Q: The target is a bacterial L,D-TPase catalytic domain-containing protein: MDLIVKRVGDGWQASYGGKVWRAAVGRSGIQAEKTEGDGVSPIGCWPILRVLYRADKLAAPPVSVFETARIEPNDGWCDAPDHPDYNRPVSLPFEASHEEMWREDDVYDIVVVLGHNHDPIVPGAGSAIFLHVASEGYGPTAGCAALTREDLLEFLAMARPGTRLCFQGED

The starting binder is a nanobody: EVQLVESGGGLVQPGRSLTLSCAASGFSVSTAILGWYRQAPGKQRELVAAIYREFIYIADSVKGRFTISRDNAKNSIYLQMNSLRPEDTALYYCAAITLKGGVKMYWGQGTQVTVSS

Folding the sequences together gives this model.
């Protein structure tokens, strides 16, 4: 059983185990072809690898069957396509283009790491495609899926080993 | 008012079994994520087991020995601890995450489990 993310009407929904939630996806929608920086949520089913969370913002780790680790202030994620650490966690300060995982807003309070462009990593095919907390108003992401904190915690408590996130294209 | 009241802790010999109970009030256990955490002296609090609807989590360190269950009619959850070992010695807490109306977390006061020969 997988978390299915798809367009419904003018918006996006995620479904799992009989539950349906409003979702956000990349500003360019769900598409088959993805390159770094294009705002696309890539069609396909991507395994959940582990869960990261802000221990300063959550009273306890999210309940889930997945490996769970804390986000630290010096955690980054390399998004430089020509760097040997592309699409890998890195420590800050870092010399190439990267995301900072310790954000000032709430969207990385919980981050579910997905197996998109992971093994092997293809330069330029996309990086940092996560499932994370939605911004207020469900603003579009740069390619990630997003749910509210409540819905993400509920999903994680339901998710079984081997669950994938599937960005589903239109029929 | 939300309350979680643990019971069933005590002193037991290695290899024996113990059942912990957690009675909830102020919310329905059928709609919350509930779990058992434990904290040994000098260690961080760790998740041992959790239940939400039909979904169950058991920590690897106790898999095969501990089980969690829920009784909606008694508004309670239980931790069955079999084949207890000295390293299971800890203060055990019931915890709940209620999702409706915003995410809130509640803790019980804890019940001590001591496993010694």
């Amino acid at each position: 059983m997988d978390l299915i993310v798809k367009r419904v009407g003018d918006g996006w929904q995620a479904s799992y185990g009989g539950k349906v939630w409003r979702a956000a996806v990349g500003r360019s929608g769900i598409q088959a072809e993805k390159t770094e920086g294009d705002g696309v949520s890539p069609i396909g089913c991507w395994p959940i690898l582990r869960v990261l969370y802000r221990a300063d913002k959550l009273a306890a780790p999210p309940v889930s069957v997945f490996e769970t680790a804390r986000i630290e202030p010096n955690d980054g994620w390399c998004d430089a396509p020509d760097h040997p650490d592309y699409n890998r966690p890195v420590s800050l300060p870092f010399e190439a283009s990267h995301e900072e995982m310790w954000r000032e807003d709430d969207v990385y309070d919980i981050v579910v790491v997905l197996g998109h462009n992971h093994d092997p990593i293809v330069p330029g095919a996309g990086s940092a495609i996560f499932l994370h907390v939605a911004s207020e108003g469900y603003g579009p992401t740069a390619g990630c899926a997003a749910l509210t904190r409540e819905d993400l915690l509920e999903f994680l408590a339901m998710a079984r080993p081997g669950t994938r996130l599937c960005f589903q294209g239109e029929d | 008012e939300v309350q979680l009241v643990e019971s069933g802790g005590g002193l037991v010999q290695p290899g024996r079994s113990l059942t912990l109970s957690c009675a909830a009030s102020g919310f329905s256990v059928s709609t919350a994520i509930l779990g058992w955490y434990r904290q040994a002296p000098g260690k961080q609090r760790e998740l041992v087991a959790a239940i939400y609807r039909e979904f169950i989590y058991i920590a690897d360190s106790v898999k095969g020995r501990f089980t969690i269950s829920r009784d909606n009619a008694k508004n309670s959850i239980y931790l069955q601890m079999n084949s207890l070992r000295p390293e299971d010695t800890a203060l055990y807490y019931c915890a709940a995450i209620t999702l409706k109306g915003g995410v809130k977390m509640y803790w019980g006061q804890g019940t001590q489990v001591t496993v010694s020969s």

Where do they meet?

A: The target's site combines helical residues (Arg149, Glu150, Leu153, Glu154, Ala157, Met158) with loops, chiefly the stretch from Ala59 to Val65. Numbering runs sequentially along each chain, with no antibody scheme. Every structure and binding outcome here is computed rather than measured.

Q: Take the starting binder as the working design. Judge its p.Tyr52Ala variant: does binding drop?

A: Yes, predicted binding drops sharply. In CDR2, Tyr52 hydrogen-bonds to target Glu154 and rests against Glu154, Ala157 and Met158. The alanine variant cannot be placed reliably, probably because a methyl group replaces neither the ring nor its hydroxyl.

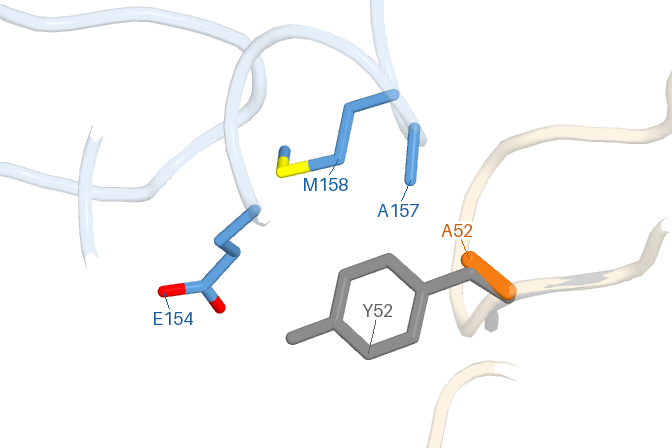
The p.Tyr52Ala mutation, old side chain gray and new orange, with target Glu154, Ala157 and Met158 in blue. In every panel, a dashed line is a polar contact in that particular model; the description keeps to bonds found in a majority of the models.

Q: State whether p.Gly102Met is favourable or unfavourable for binding.

A: Strongly unfavourable, by prediction. Gly102 in CDR3 only grazes target Glu150, and methionine leaves the complex uncertain. The loop may need glycine's small size or backbone freedom.

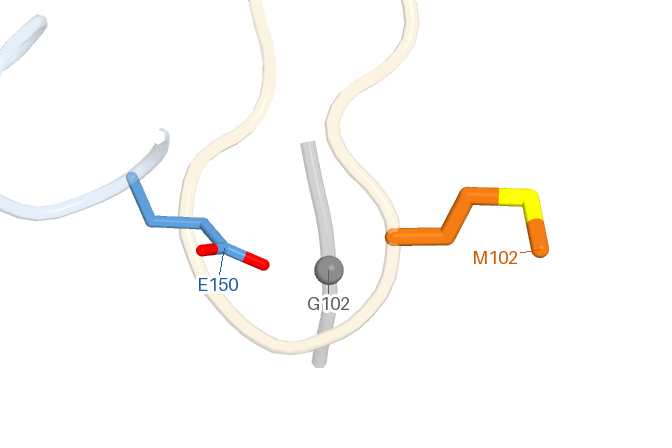
The p.Gly102Met mutation beside target Glu150.

Q: Identify the impact of p.Phe55Asp on binding strength.

A: Predicted strength decreases greatly. Phe55 in CDR2 lies against target Met158, whereas the aspartate variant finds no convincing fit. A short, charged side chain is plausibly a poor partner for nonpolar methionine.

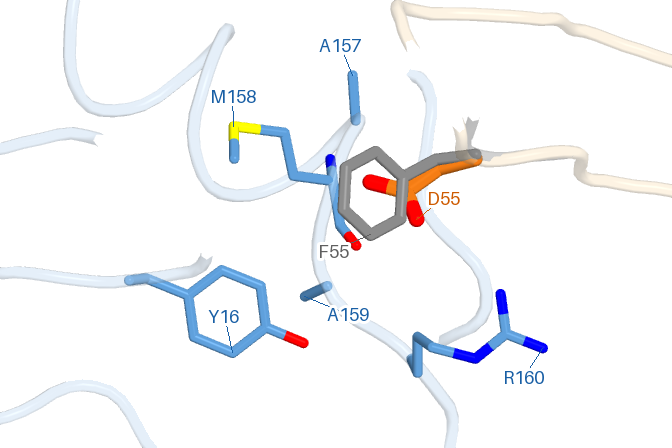
The p.Phe55Asp mutation near target Ala157, Met158 and Arg160.

Q: Combine p.Ala50Met, p.Tyr52Gln and p.Tyr57Arg: keep or toss?

A: Toss; modelled binding is far worse. In CDR2, Ala50 touches target Val63, Tyr52 meets the target helix, and Tyr57 covers target Ser64 and Val65. No dependable arrangement remains. Crowding or lost aromatic packing could be responsible, but no single mutation can be blamed.

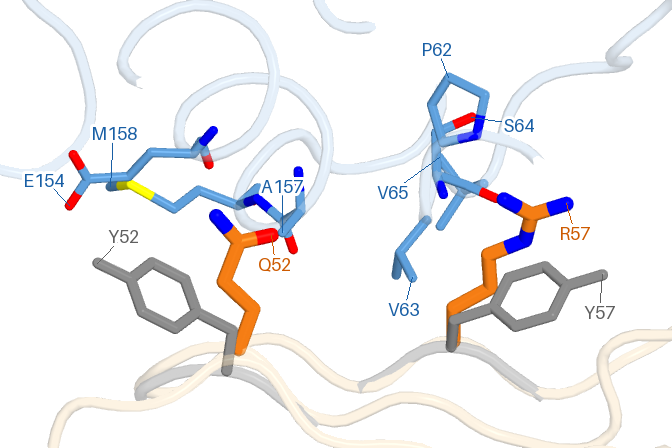
The p.Tyr52Gln and p.Tyr57Arg mutations near target Ser64, Val65, Glu154 and Met158.

Q: Judge p.Ile33Leu: does binding drop?

A: Yes, steeply, in the prediction. Ile33 in CDR1 spans target Val63 and Ala157, linking loop and helix. Leucine is similarly hydrophobic, yet the binder's placement becomes unclear, suggesting that where the side chain branches matters.

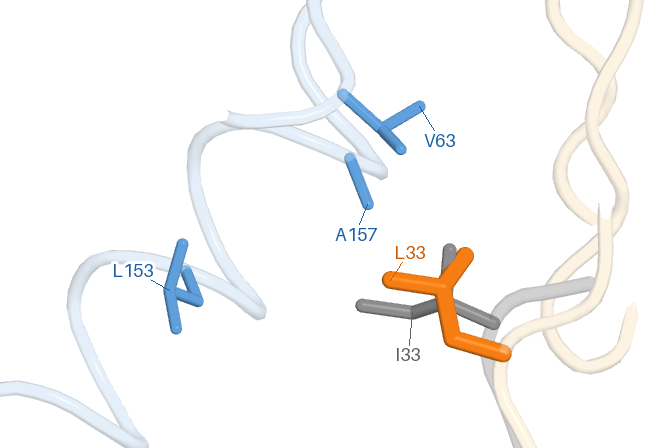
The p.Ile33Leu mutation among target Val63, Leu153 and Ala157.

Q: Is p.Val103Arg favourable or unfavourable?

A: Very unfavourable for computed binding. Val103 in CDR3 nestles against target Arg149, Glu150 and Leu153. Arginine yields no trustworthy complex. Although it could pair with target Glu150, it may be too long or be repelled by target Arg149.

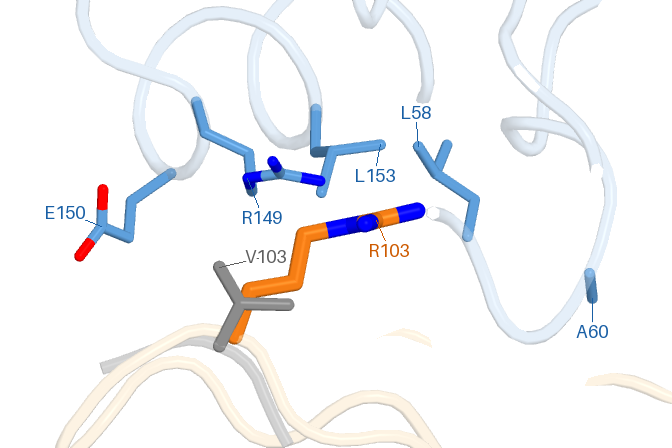
The p.Val103Arg mutation near target Arg149, Glu150 and Leu153.

Q: What impact do p.Arg53Lys, p.Gly102Tyr and p.Val103Trp have together?

A: Expected binding strength decreases heavily. Arg53 in CDR2 touches the like-charged target Lys19, and lysine keeps that charge. The other mutations put large rings where smaller residues meet target Glu150. Crowding is plausible, but the new contacts are unresolved and the effects inseparable.

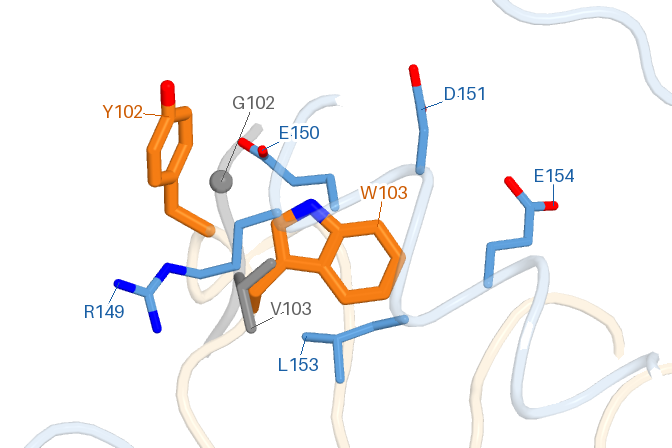
The p.Gly102Tyr and p.Val103Trp mutations near target Arg149, Glu150 and Leu153.

Q: Take p.Tyr52Leu, p.Phe55Ile and p.Leu99Val: keep or toss?

A: Toss; predicted binding worsens greatly. The binder gives up both rings touching target Met158 and the hydroxyl bonded to target Glu154, while CDR3's Leu99, also against Glu154, is shortened. No credible docking emerges, so hydrophobicity alone seems insufficient across this group.

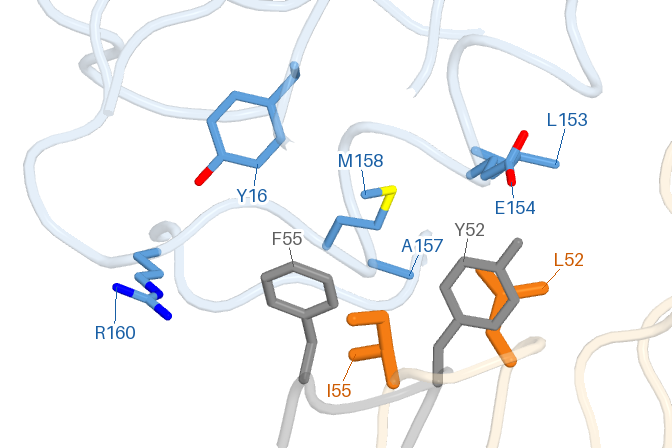
The p.Tyr52Leu and p.Phe55Ile mutations near target Glu154, Ala157 and Met158.

Q: Judge p.Gly102Tyr alone: does binding drop?

A: Yes, modelled binding drops severely. Glycine's faint contact with target Glu150 gives way to an ill-defined complex. Tyrosine fares like methionine, supporting the inference that this position tolerates little bulk.

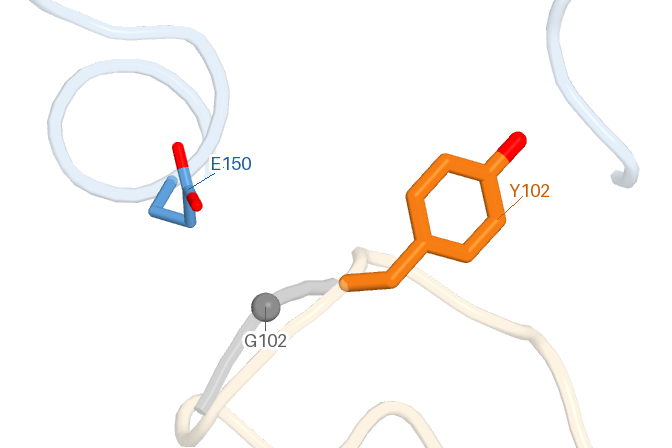
The p.Gly102Tyr mutation beside target Glu150.

Q: State whether p.Met105Gly is favourable or unfavourable.

A: Strongly favourable for predicted binding, and this becomes the working design. Met105 in CDR3 presses on target Ala59 and Ala60, while glycine just brushes Ala59. However, binder Ile97 now reaches target Ala60, and framework Trp107 hydrogen-bonds to the backbone of target Ala59. Removing the side chain apparently lets its neighbours settle against the loop.

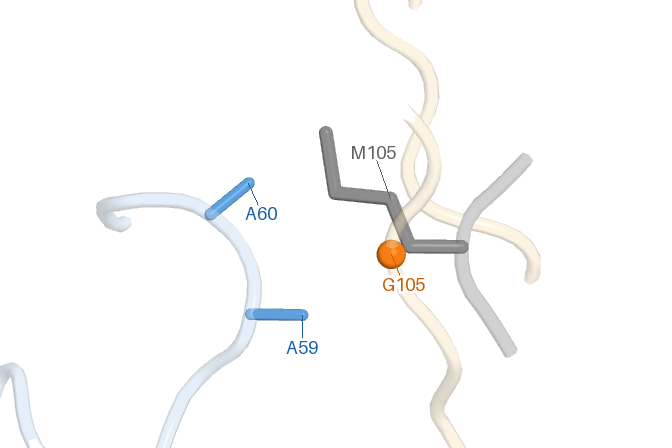
The p.Met105Gly mutation beside target Ala59 and Ala60.

Q: Identify the impact of p.Gly105Tyr on that design.

A: Computed binding strength decreases, so glycine stays. Tyrosine contacts target Ala59 and Ala60, and framework Tyr37 regains a contact with Ala60, but the binder loses the Ile97 packing and Trp107 hydrogen bond. Like methionine, tyrosine seems to obstruct interactions worth more than its own.

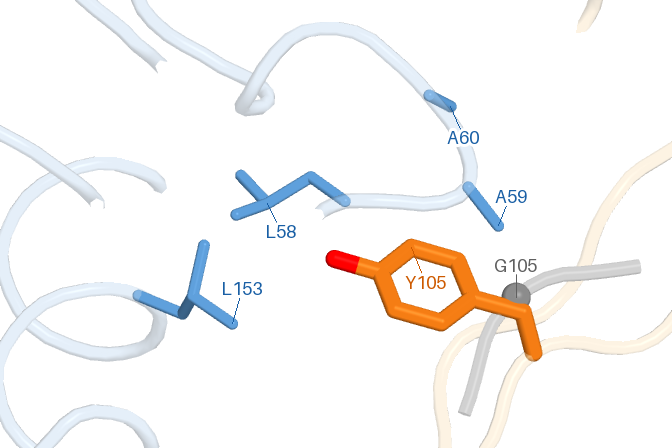
The p.Gly105Tyr mutation near target Ala59, Ala60 and Leu153.

Q: And p.Phe55Tyr: keep or toss?

A: Keep; predicted binding improves, and Tyr55 joins the working design. Both rings lie against target Met158, preserving an aromatic-methionine pairing that aspartate cannot offer. The contacts do not explain why the added hydroxyl helps.

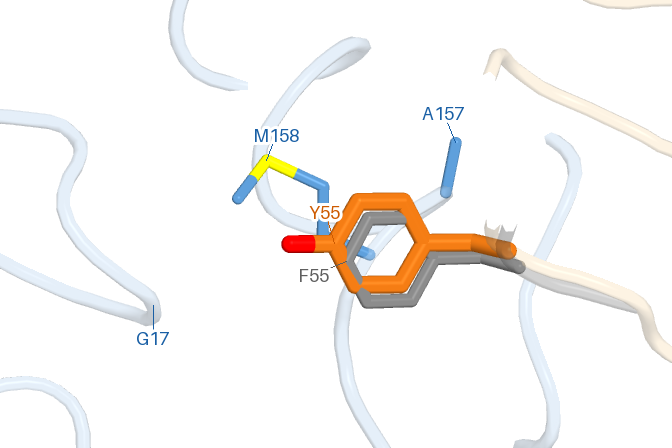
The p.Phe55Tyr mutation near target Gly17, Ala157 and Met158.

Q: Judge the trial combining p.Ile33Trp, p.Leu99Tyr and p.Val103His: does binding drop?

A: Yes, a large drop is predicted. In the working design, Ile33, Leu99 and Val103 all touch target Leu153, among other residues. With rings at these positions, the binder has no reliable orientation. They may jointly overfill a snug patch.

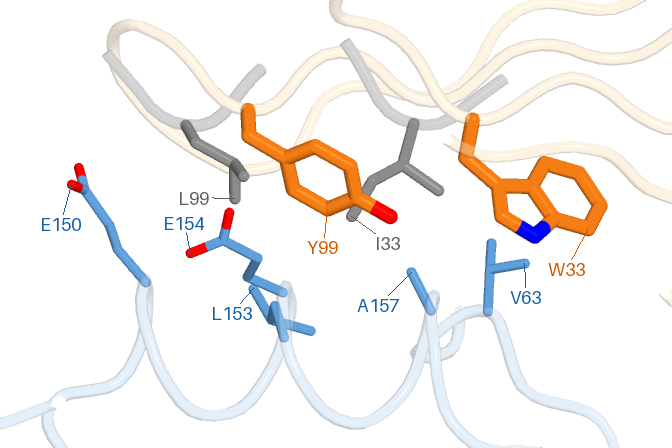
The p.Ile33Trp and p.Leu99Tyr mutations near target Val63, Glu150, Leu153 and Ala157.

Q: Is p.Tyr57Asn favourable or unfavourable?

A: Neither; it looks neutral in the prediction, so the working design keeps Tyr57. Asparagine retains the contact with target Val65 and adds a hydrogen bond to the backbone of target Ser64. That bond may merely offset the lost ring or the cost of shedding water.

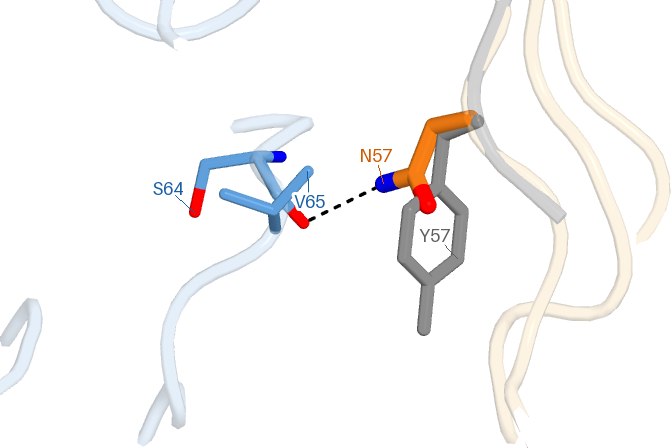
The p.Tyr57Asn mutation beside target Ser64 and Val65.

Q: Identify the impact of p.Arg53Tyr, p.Tyr57Asn and p.Val103Ala together.

A: Predicted binding strength increases, and all three enter the working design. Here binder Arg53 forms a salt bridge with target Glu154 but sits near the positive target Lys19; tyrosine sheds both interactions and makes no lasting contact. Binder Asn57 again bonds to the backbone of target Ser64. Binder Ala103 loses valine's contact with target Leu153, still touches Arg149 and Glu150, and hydrogen-bonds to Glu150 through its own backbone. Less repulsion or a closer CDR3 approach might help, but this trial isolates neither.

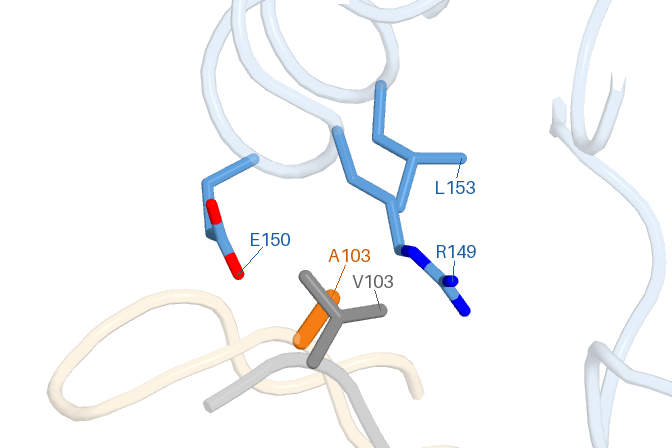
The p.Val103Ala mutation near target Arg149, Glu150 and Leu153.

Q: Which design ranks best overall?

A: The one carrying p.Arg53Tyr, p.Phe55Tyr, p.Tyr57Asn, p.Val103Ala and p.Met105Gly. Its interface is confidently modelled, and its predicted binding is far better than the starting binder's.

Its sequence is: EVQLVESGGGLVQPGRSLTLSCAASGFSVSTAILGWYRQAPGKQRELVAAIYYEYINIADSVKGRFTISRDNAKNSIYLQMNSLRPEDTALYYCAAITLKGGAKGYWGQGTQVTVSS

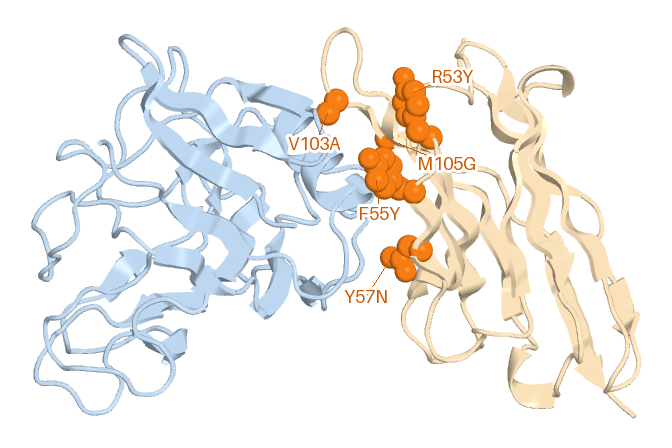
The whole complex, target pale blue and binder pale orange, with side chains that differ from the start as orange spheres.

Q: What does this target want from a binder?

A: Against the target helix, the predictions favour aromatic CDR2 residues: Tyr52 bonding to target Glu154, and Tyr55, ahead of phenylalanine, on target Met158. The binder's aliphatic Ile33, Ile97 and Leu99 gather around target Leu153. At the target loop, they favour binder Gly105, which appears to make room for Ile97 and Trp107. Binder Tyr53, Asn57 and Ala103 are favoured only as a set.

In the binder, the predictions argue against removing the ring at 52, aspartate at 55, leucine at 33, arginine at 103, and bulky side chains at 102 or 105.